# A two-helix minibinder for a HerA barrel domain protein

The target, a helicase HerA barrel domain-containing protein from unclassified Candidatus Dadabacteria, offers a mostly helical site where lysines and arginines lie among leucines, a methionine and a tyrosine. A binder has to cover the nonpolar surface while leaving the neighboring charges either paired or in water.

Target sequence: MSDYIGEVVESGTKGFIARSPRVGEAPPFGSFVRTDAGSPVYGLVYEIITGSREPGRKPDAYDMSMEELRREQPQIFELLKTEFHVLTLGYLEAGKIRFALSPLPPPLHSFVIECTDDEKEALSSEDFFLRAIITSPNVPADDLIISSLLGAQRARKNDKDFMVRMGKSLSRFLKDDYERLASILRRLL

Starting binder: PPPPSPSSEAEVDRLLDRFQAEIKKIHKSGGDYNDDALDRIVDRLIERLIEVASADRADRRARR

Backbone model:
């Protein structure tokens, strides 16, 4: 029995990859997560991939429903892995969240858990997570902005003032691309 | 939760369309506004968009 949602299998200062303990289960896209440590590294889930444990191999197509597969061929799920990719937002130092890259990346095999609502509030107390998304070249930025904002707002009990502050921050980050800003706001609201 | 009412979505869409049109005019005219003035215009739009969207959601919850 595990009470974690992932285990770090690839680690970097800008982000890490964690493997889910159960194929097909992962924290949702845009979720705030952390390493389960005294000095956690915090991040956002920006990609979730299920595929073969064997590199470069694609699973066979069986032409069965998922219910049929689980009943008739349960062993094929043992050949799969589910991994999620995390963009680093910050780390805990001396009881405070530092919105910066951790001096060292999380150790391999570190456990990963979802952030609590209080941690989501702390991570979204400033607009640094939006800056991290916008400046990261390999994340689906607009979708990640939308998902993370909705998650943070739910953690804050749908605080309207929070969303106003974040909308204003986005307008400054996207000053030369107001069509992109309008597109994000249309999807967010 | 159910989607917002069509009138609320239409109002947000109209506000966003007007915003985009206004910004295009400002860019086309060679920046008649200084940065502070443009920021105030954008801030007021964002406040209004969020207020419209939030008020409609509150009205729907109150009627349920």
């Amino acid at each position: 029995m595990s009470d974690y949602i992932g285990e770090v299998v690839e680690s970097g200062t800008k982000g890490f990859i964690a493997r889910s303990p159960r194929v097909g289960e992962a924290p949702p896209f845009g979720s705030f997560v952390r390493t389960d440590a005294g000095s956690p590294v915090y991040g956002l889930v920006y990609e979730i991939i299920t595929g073969s444990r064997e590199p470069g191999r694609k699973p066979d197509a069986y032409d069965m429903s998922m219910e049929e597969l689980r009943r008739e061929q349960p062993q094929i799920f043992e050949l799969l892995k589910t991994e999620f990719h995390v963009l680093t937002l910050g780390y805990l130092e001396a009881g405070k969240i530092r919105f910066a890259l951790s001096p060292l990346p999380p150790p391999l095999h570190s456990f990963v858990i979802e952030c609590t609502d209080d941690e989501k509030e702390a991570l979204s107390s400033e607009d640094f997570f939006l800056r991290a998304i916008i400046t990261s070249p390999n994340v689906p930025a607009d979708d990640l902005i939308i998902s993370s904002l909705l998650g943070a707002q739910r953690a804050r009990k749908n605080d309207k003032d929070f969303m106003v502050r974040m909308g204003k921050s986005l307008s400054r980050f996207l000053k030369d691309d107001y069509e992109r800003l309008a597109s994000i706001l249309r999807r967010l609201l | 939760p159910p989607p917002p009412s069509p009138s609320s979505e239409a109002e947000v869409d109209r506000l966003l369309d007007r915003f985009q049109a206004e910004i295009k005019k400002i860019h086309k005219s060679g920046g008649d506004y200084n940065d502070d003035a443009l920021d105030r215009i954008v801030d007021r739009l964002i406040e209004r968009l969020i207020e419209v969207a939030s008020a409609d959601r509150a009205d729907r919850r109150a009627r349920r």

All structures here, and all gains, losses and neutral effects, are computational estimates rather than measurements. Each round mutates the incumbent, the best design so far. The binder has 64 residues, so residues numbered 150 and above always belong to the target.

## Helix 1 and the target's C-terminal helix

Round 1 tries L16F, which is predicted to hurt binding. Binder L16 rests against target A182, L185 and R186. With phenylalanine there is no reliable model of the complex, so the cause is uncertain, but a rigid ring may be too large for a space that accommodates leucine.

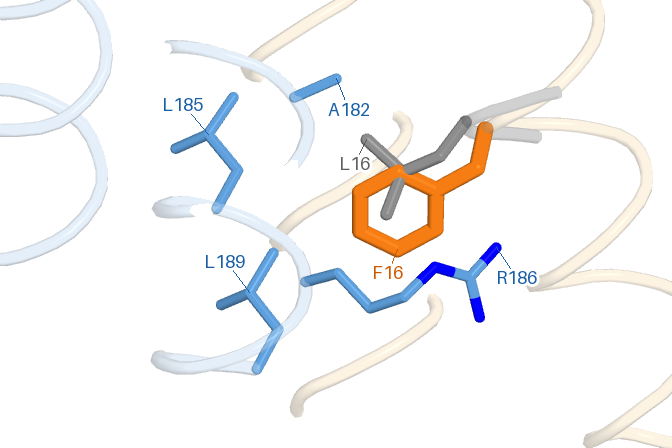
L16F beside target A182, L185, R186 and L189, with the old side chain gray, the new one orange and target residues blue. The close-ups each come from a single predicted structure, whose polar contacts are dashed; some don't hold up in repeat predictions, and the text doesn't count them.

In round 2, F19Y leaves the design a much weaker binder in the prediction. Binder F19 lies against target Y178, and the variant cannot be placed with confidence. Tyrosine adds only a hydroxyl, which may be costly to bury without a hydrogen-bond partner.

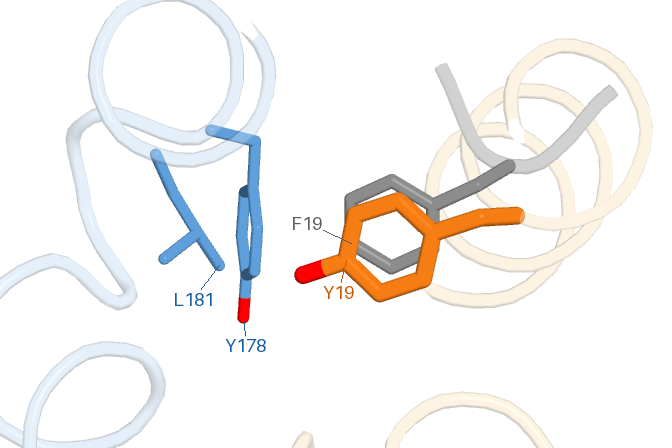
F19Y with target Y178 and L181.

## Along helix 2

The I46Y variant of round 3 is expected to bind far less avidly than the incumbent. Binder I46 sits over target G167 and K168. Glycine lets a neighboring helix approach closely, plausibly leaving too little room for tyrosine, though no trustworthy bound structure emerges to show this.

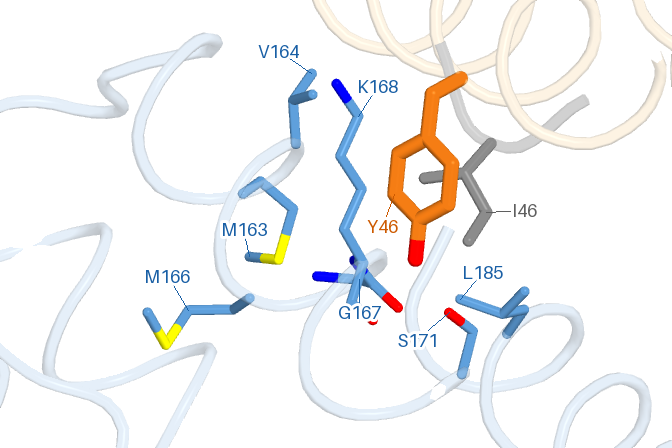
I46Y overlaid on the earlier design's pose, near target V164, G167, K168 and L185.

Round 4 brings D35K, which seems from the modelling to hurt binding badly. Binder D35 only grazes target K175, yet the variant has no dependable binding geometry. Placing a positive charge near that lysine could be repulsive, but so slight a contact does not establish the cause.

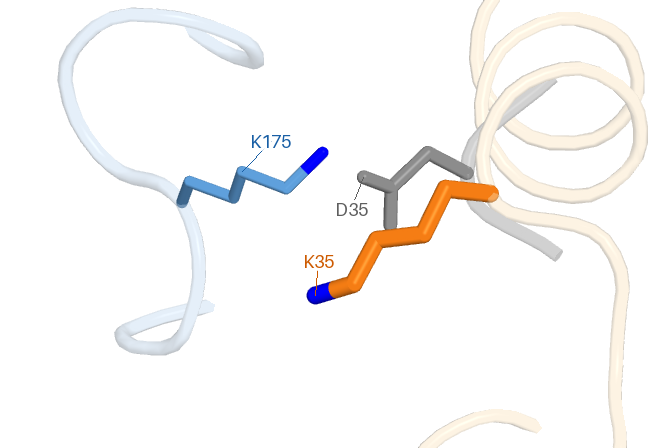
D35K with target K175.

In round 5, I50L makes for a far weaker predicted binder. Binder I50 nestles among target K160, M163, V164 and L189, whereas the variant's placement is unresolved. Leucine has the same volume but branches farther from the backbone, which suggests that shape matters here as well as hydrophobicity.

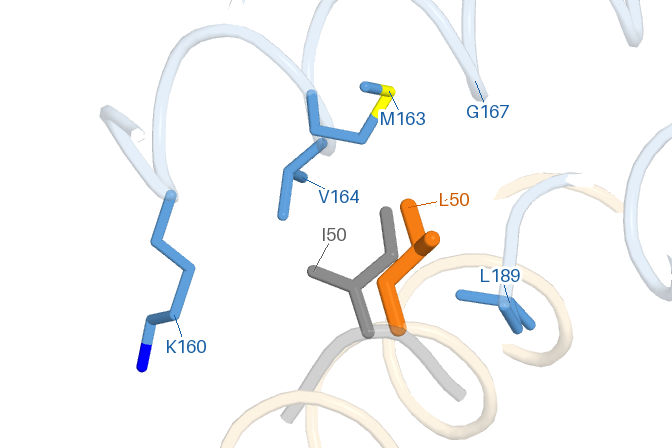
I50L among target K160, M163, V164, G167 and L189.

Round 6's D35Y variant is predicted to bind much less avidly than the incumbent. It too lacks a credible bound model. Since a neutral ring and a positive chain both fare badly, the shared problem may be added bulk or the loss of a negative charge near target K175.

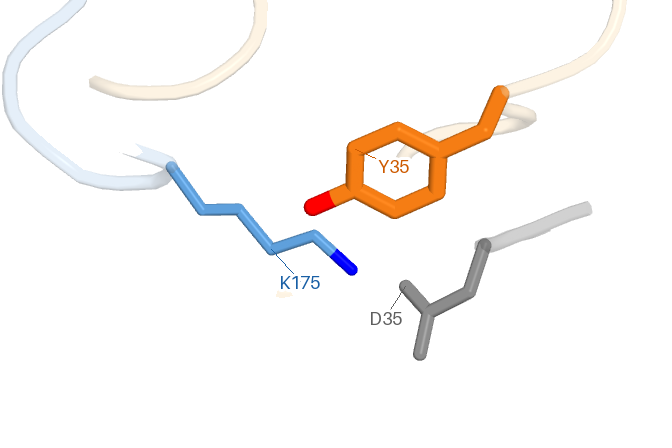
D35Y overlaid on the earlier design's pose, beside target K175.

## The surfaces around target R186 and M163

Round 7 tests D13W, and the computed effect is a large loss of binding. D13, on binder helix 1, forms a salt bridge with target R186. Tryptophan can stack against arginine but cannot replace the charge pairing, a likely explanation given that no convincing complex is found.

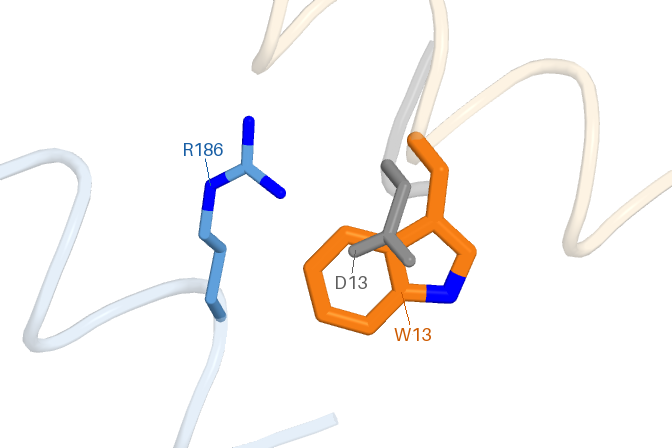
D13W with target R186.

Round 8 combines P1Q and S54F, which leave the design a stronger predicted binder. Position 1, in the binder's N-terminal loop, makes no lasting target contact before or after. On helix 2, S54 meets only target K160, while F54 reaches Q153, K160 and M163. Elsewhere, binder F19 picks up target L181, A53 meets L189, and Q20 gains a hydrogen bond to E179. The ring's wider nonpolar coverage is a plausible contributor, but neither mutation is tested alone. Both carry forward.

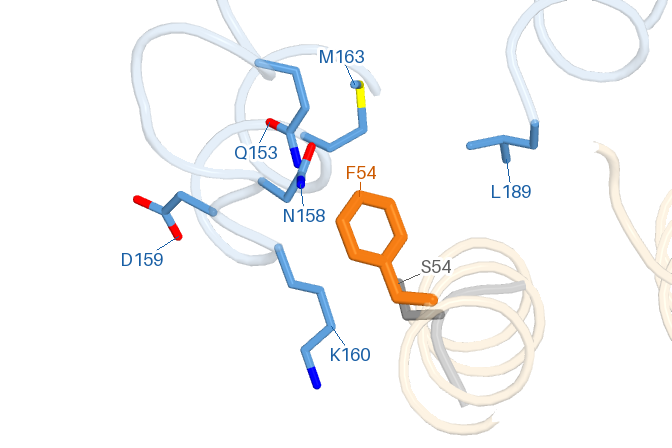
S54F among target Q153, N158, D159, K160 and M163.

## Facing target Y178

The Q20L variant of round 9 is expected to bind more avidly than the incumbent, and replaces it. Q20, on binder helix 1, hydrogen-bonds to target E179 and R186 and touches A182. Leucine gives up those bonds and settles against Y178, E179 and A182. This model also loses binder F19's contact with L181 and binder K24's salt bridge to E179. Burying nonpolar surface apparently outweighs these losses, perhaps because water can satisfy the released polar groups.

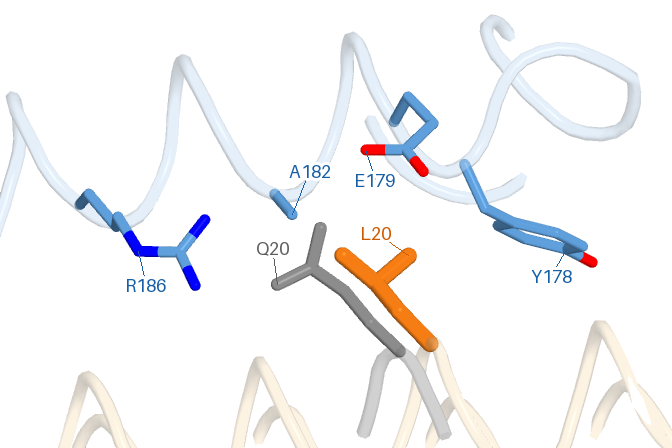
Q20L with target Y178, E179, A182 and R186.

Round 10 repeats F19Y on this new incumbent, where it is predicted to hurt binding and is dropped. Y19 loses the phenylalanine's contact with target Y178 and finds no stable substitute. Binder I46 also parts from target L185, although the K24 bridge to E179 returns. Both attempts fit the idea that a hydroxyl is unwelcome here.

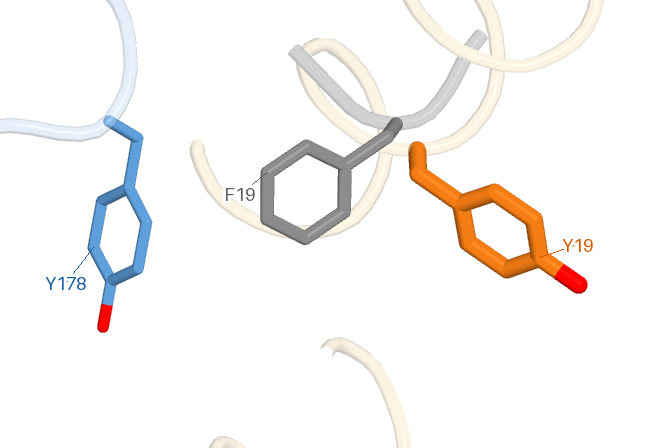
F19Y beside target Y178.

## The N-terminal loop and the K175 edge

In round 11, Q1E yields an equally good binder by prediction, and Q1 stays. The glutamine only brushes target N158, and glutamate holds no consistent contact. A probably mobile chain end has little to gain from a charge that finds no partner.

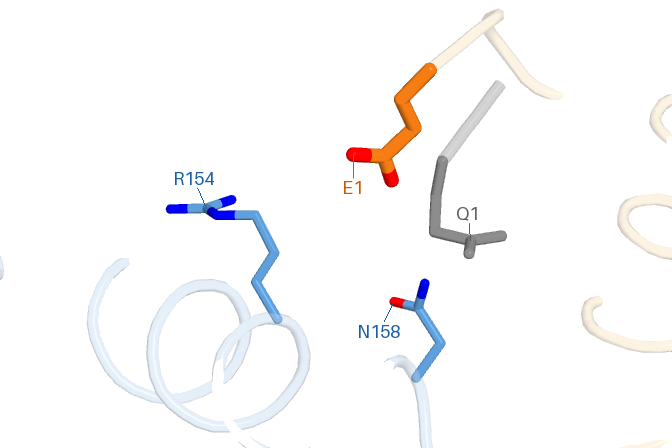
Q1E with target R154 and N158.

Round 12's P4F variant is expected to bind about as well as the incumbent and is not kept. In the binder's loop, P4 scarcely reaches target L189, while F4 lies against it. Binder Q1 and L49 gain contacts with target L150 and L185, respectively. However, binder L16 loses L185, F54 loses M163, and D17 loses its salt bridge to R186, so gains and losses may cancel.

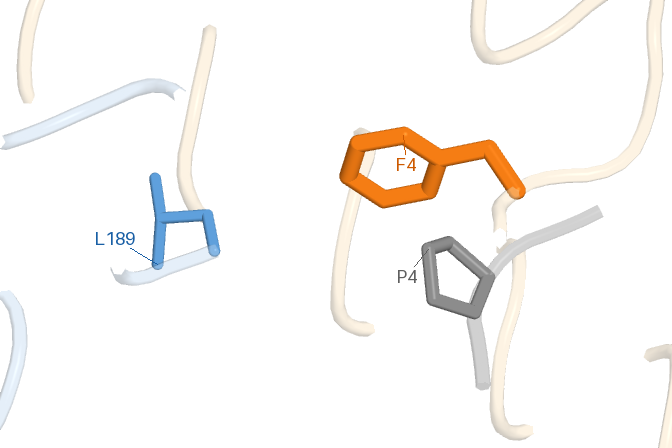
P4F with target L189.

Round 13 tries D35E, which seems not to matter for computed binding, so D35 remains. The aspartate by now rests against target K175, and the longer glutamate forms a salt bridge with it. Exposed ion pairs often add little. Together with the lysine and tyrosine results on the starting design, this suggests that keeping an acid matters more than its reach.

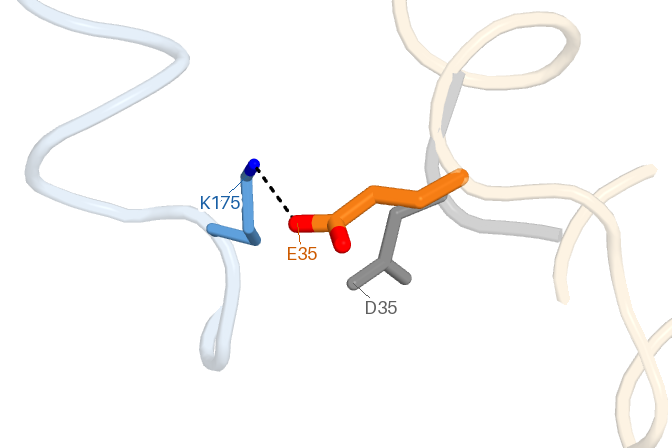
D35E with target K175.

In round 14, P4L leaves the design a stronger predicted binder and joins the incumbent. Leucine turns proline's glancing touch on target L189 into a firm contact. Binder Q1 and R57 gain hydrogen bonds to the backbone of target L188 and L189, respectively, while binder L16 loses L185. Phenylalanine also reaches L189, so that contact alone cannot explain the gain. The smaller leucine may fit with less disturbance, as the D17 bridge and the F54 contact with M163 both survive.

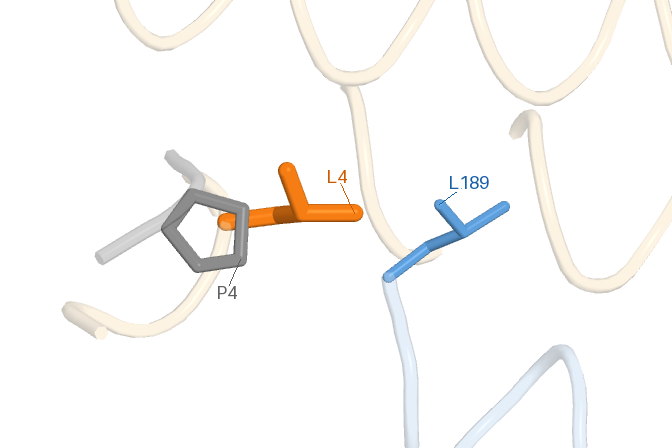
P4L with target L189.

## Helix 2 and the target's basic ridge

The D43T variant of round 15 is predicted to bind far less avidly than the incumbent. Threonine still touches target K168 but cannot keep the aspartate's salt bridge to R172. Binder D39 also loses its packing and salt bridge with R172, and E47 its packing against K168. A new contact between binder L49 and target L189 evidently does not compensate. D39 and D43 may hold the arginine jointly, so that removing one acid undoes both pairings.

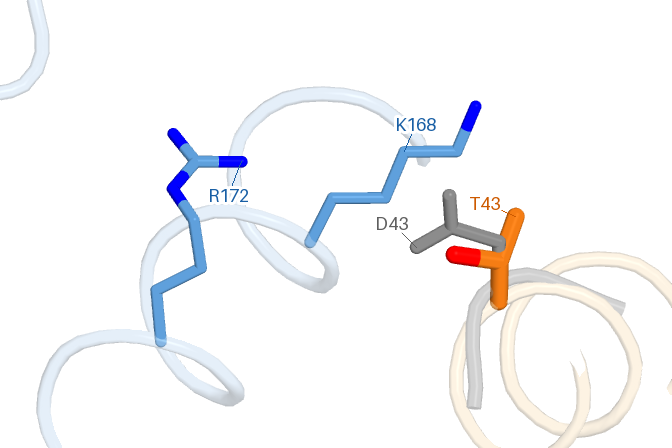
D43T with target K168 and R172.

Round 16 tests E51D, with no apparent effect on predicted binding, and E51 stays. Either acid forms a salt bridge with target K160, whose flexible side chain can presumably follow the shorter partner.

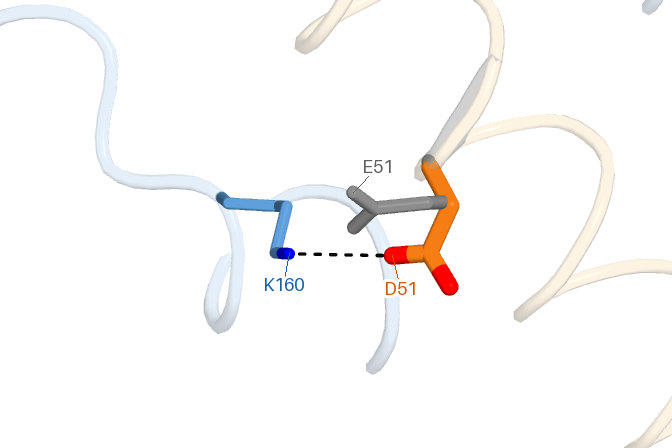
E51D with target K160.

In round 17, V42T leaves an about equally good binder in the modelling and is not adopted. Binder V42 presses against target Y178, whereas threonine only skims S171, Y178 and L181. Binder L49 gains target L189 as I46 loses L185. Threonine's valine-like shape may explain why the added polarity is tolerated.

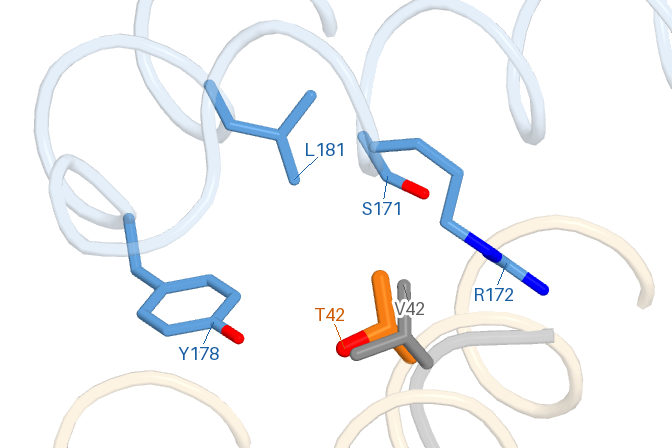
V42T among target S171, R172, Y178 and L181.

## The whole interface

The best design is the incumbent from round 14. It carries P1Q, P4L, Q20L and S54F, has a confidently modelled interface, and is predicted to bind far better than the start.

Final sequence: QPPLSPSSEAEVDRLLDRFLAEIKKIHKSGGDYNDDALDRIVDRLIERLIEVAFADRADRRARR

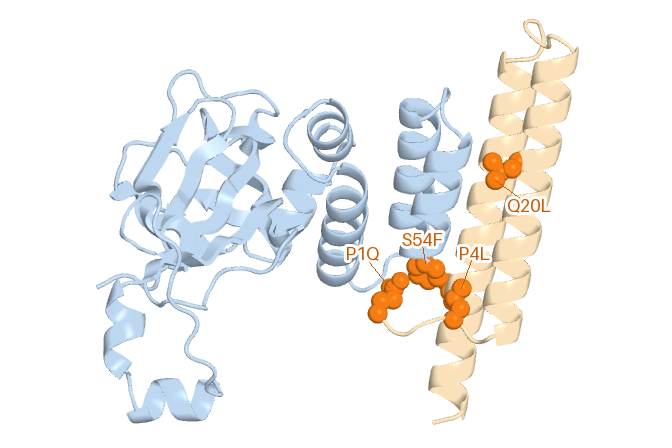
The final complex, with the target pale blue, the binder pale orange and the side chains changed from the start as orange spheres.

The predictions favor a closely fitted nonpolar core. Binder F19, L20, I23, L38 and V42 gather around target Y178, L16 covers A182, and I46 and I50 lie along the helix bearing M163 and G167. Leucine is preferred to glutamine at position 20, and to proline or phenylalanine at position 4, beside target L189. F54 covers target N158, D159, K160 and M163, though its benefit is seen only together with Q1.

Around that core, the predictions favor acids facing the target's bases: binder D13 and D17 at R186, D39 and D43 at R172, D35 near K175, E47 at K168 and E51 at K160. Either acid serves at positions 35 and 51, and threonine is tolerated at 42. The changes they disfavor are removing the acid at 13, 35 or 43, placing an aromatic ring at 16 or 46, adding a hydroxyl to F19, and exchanging I50 for leucine.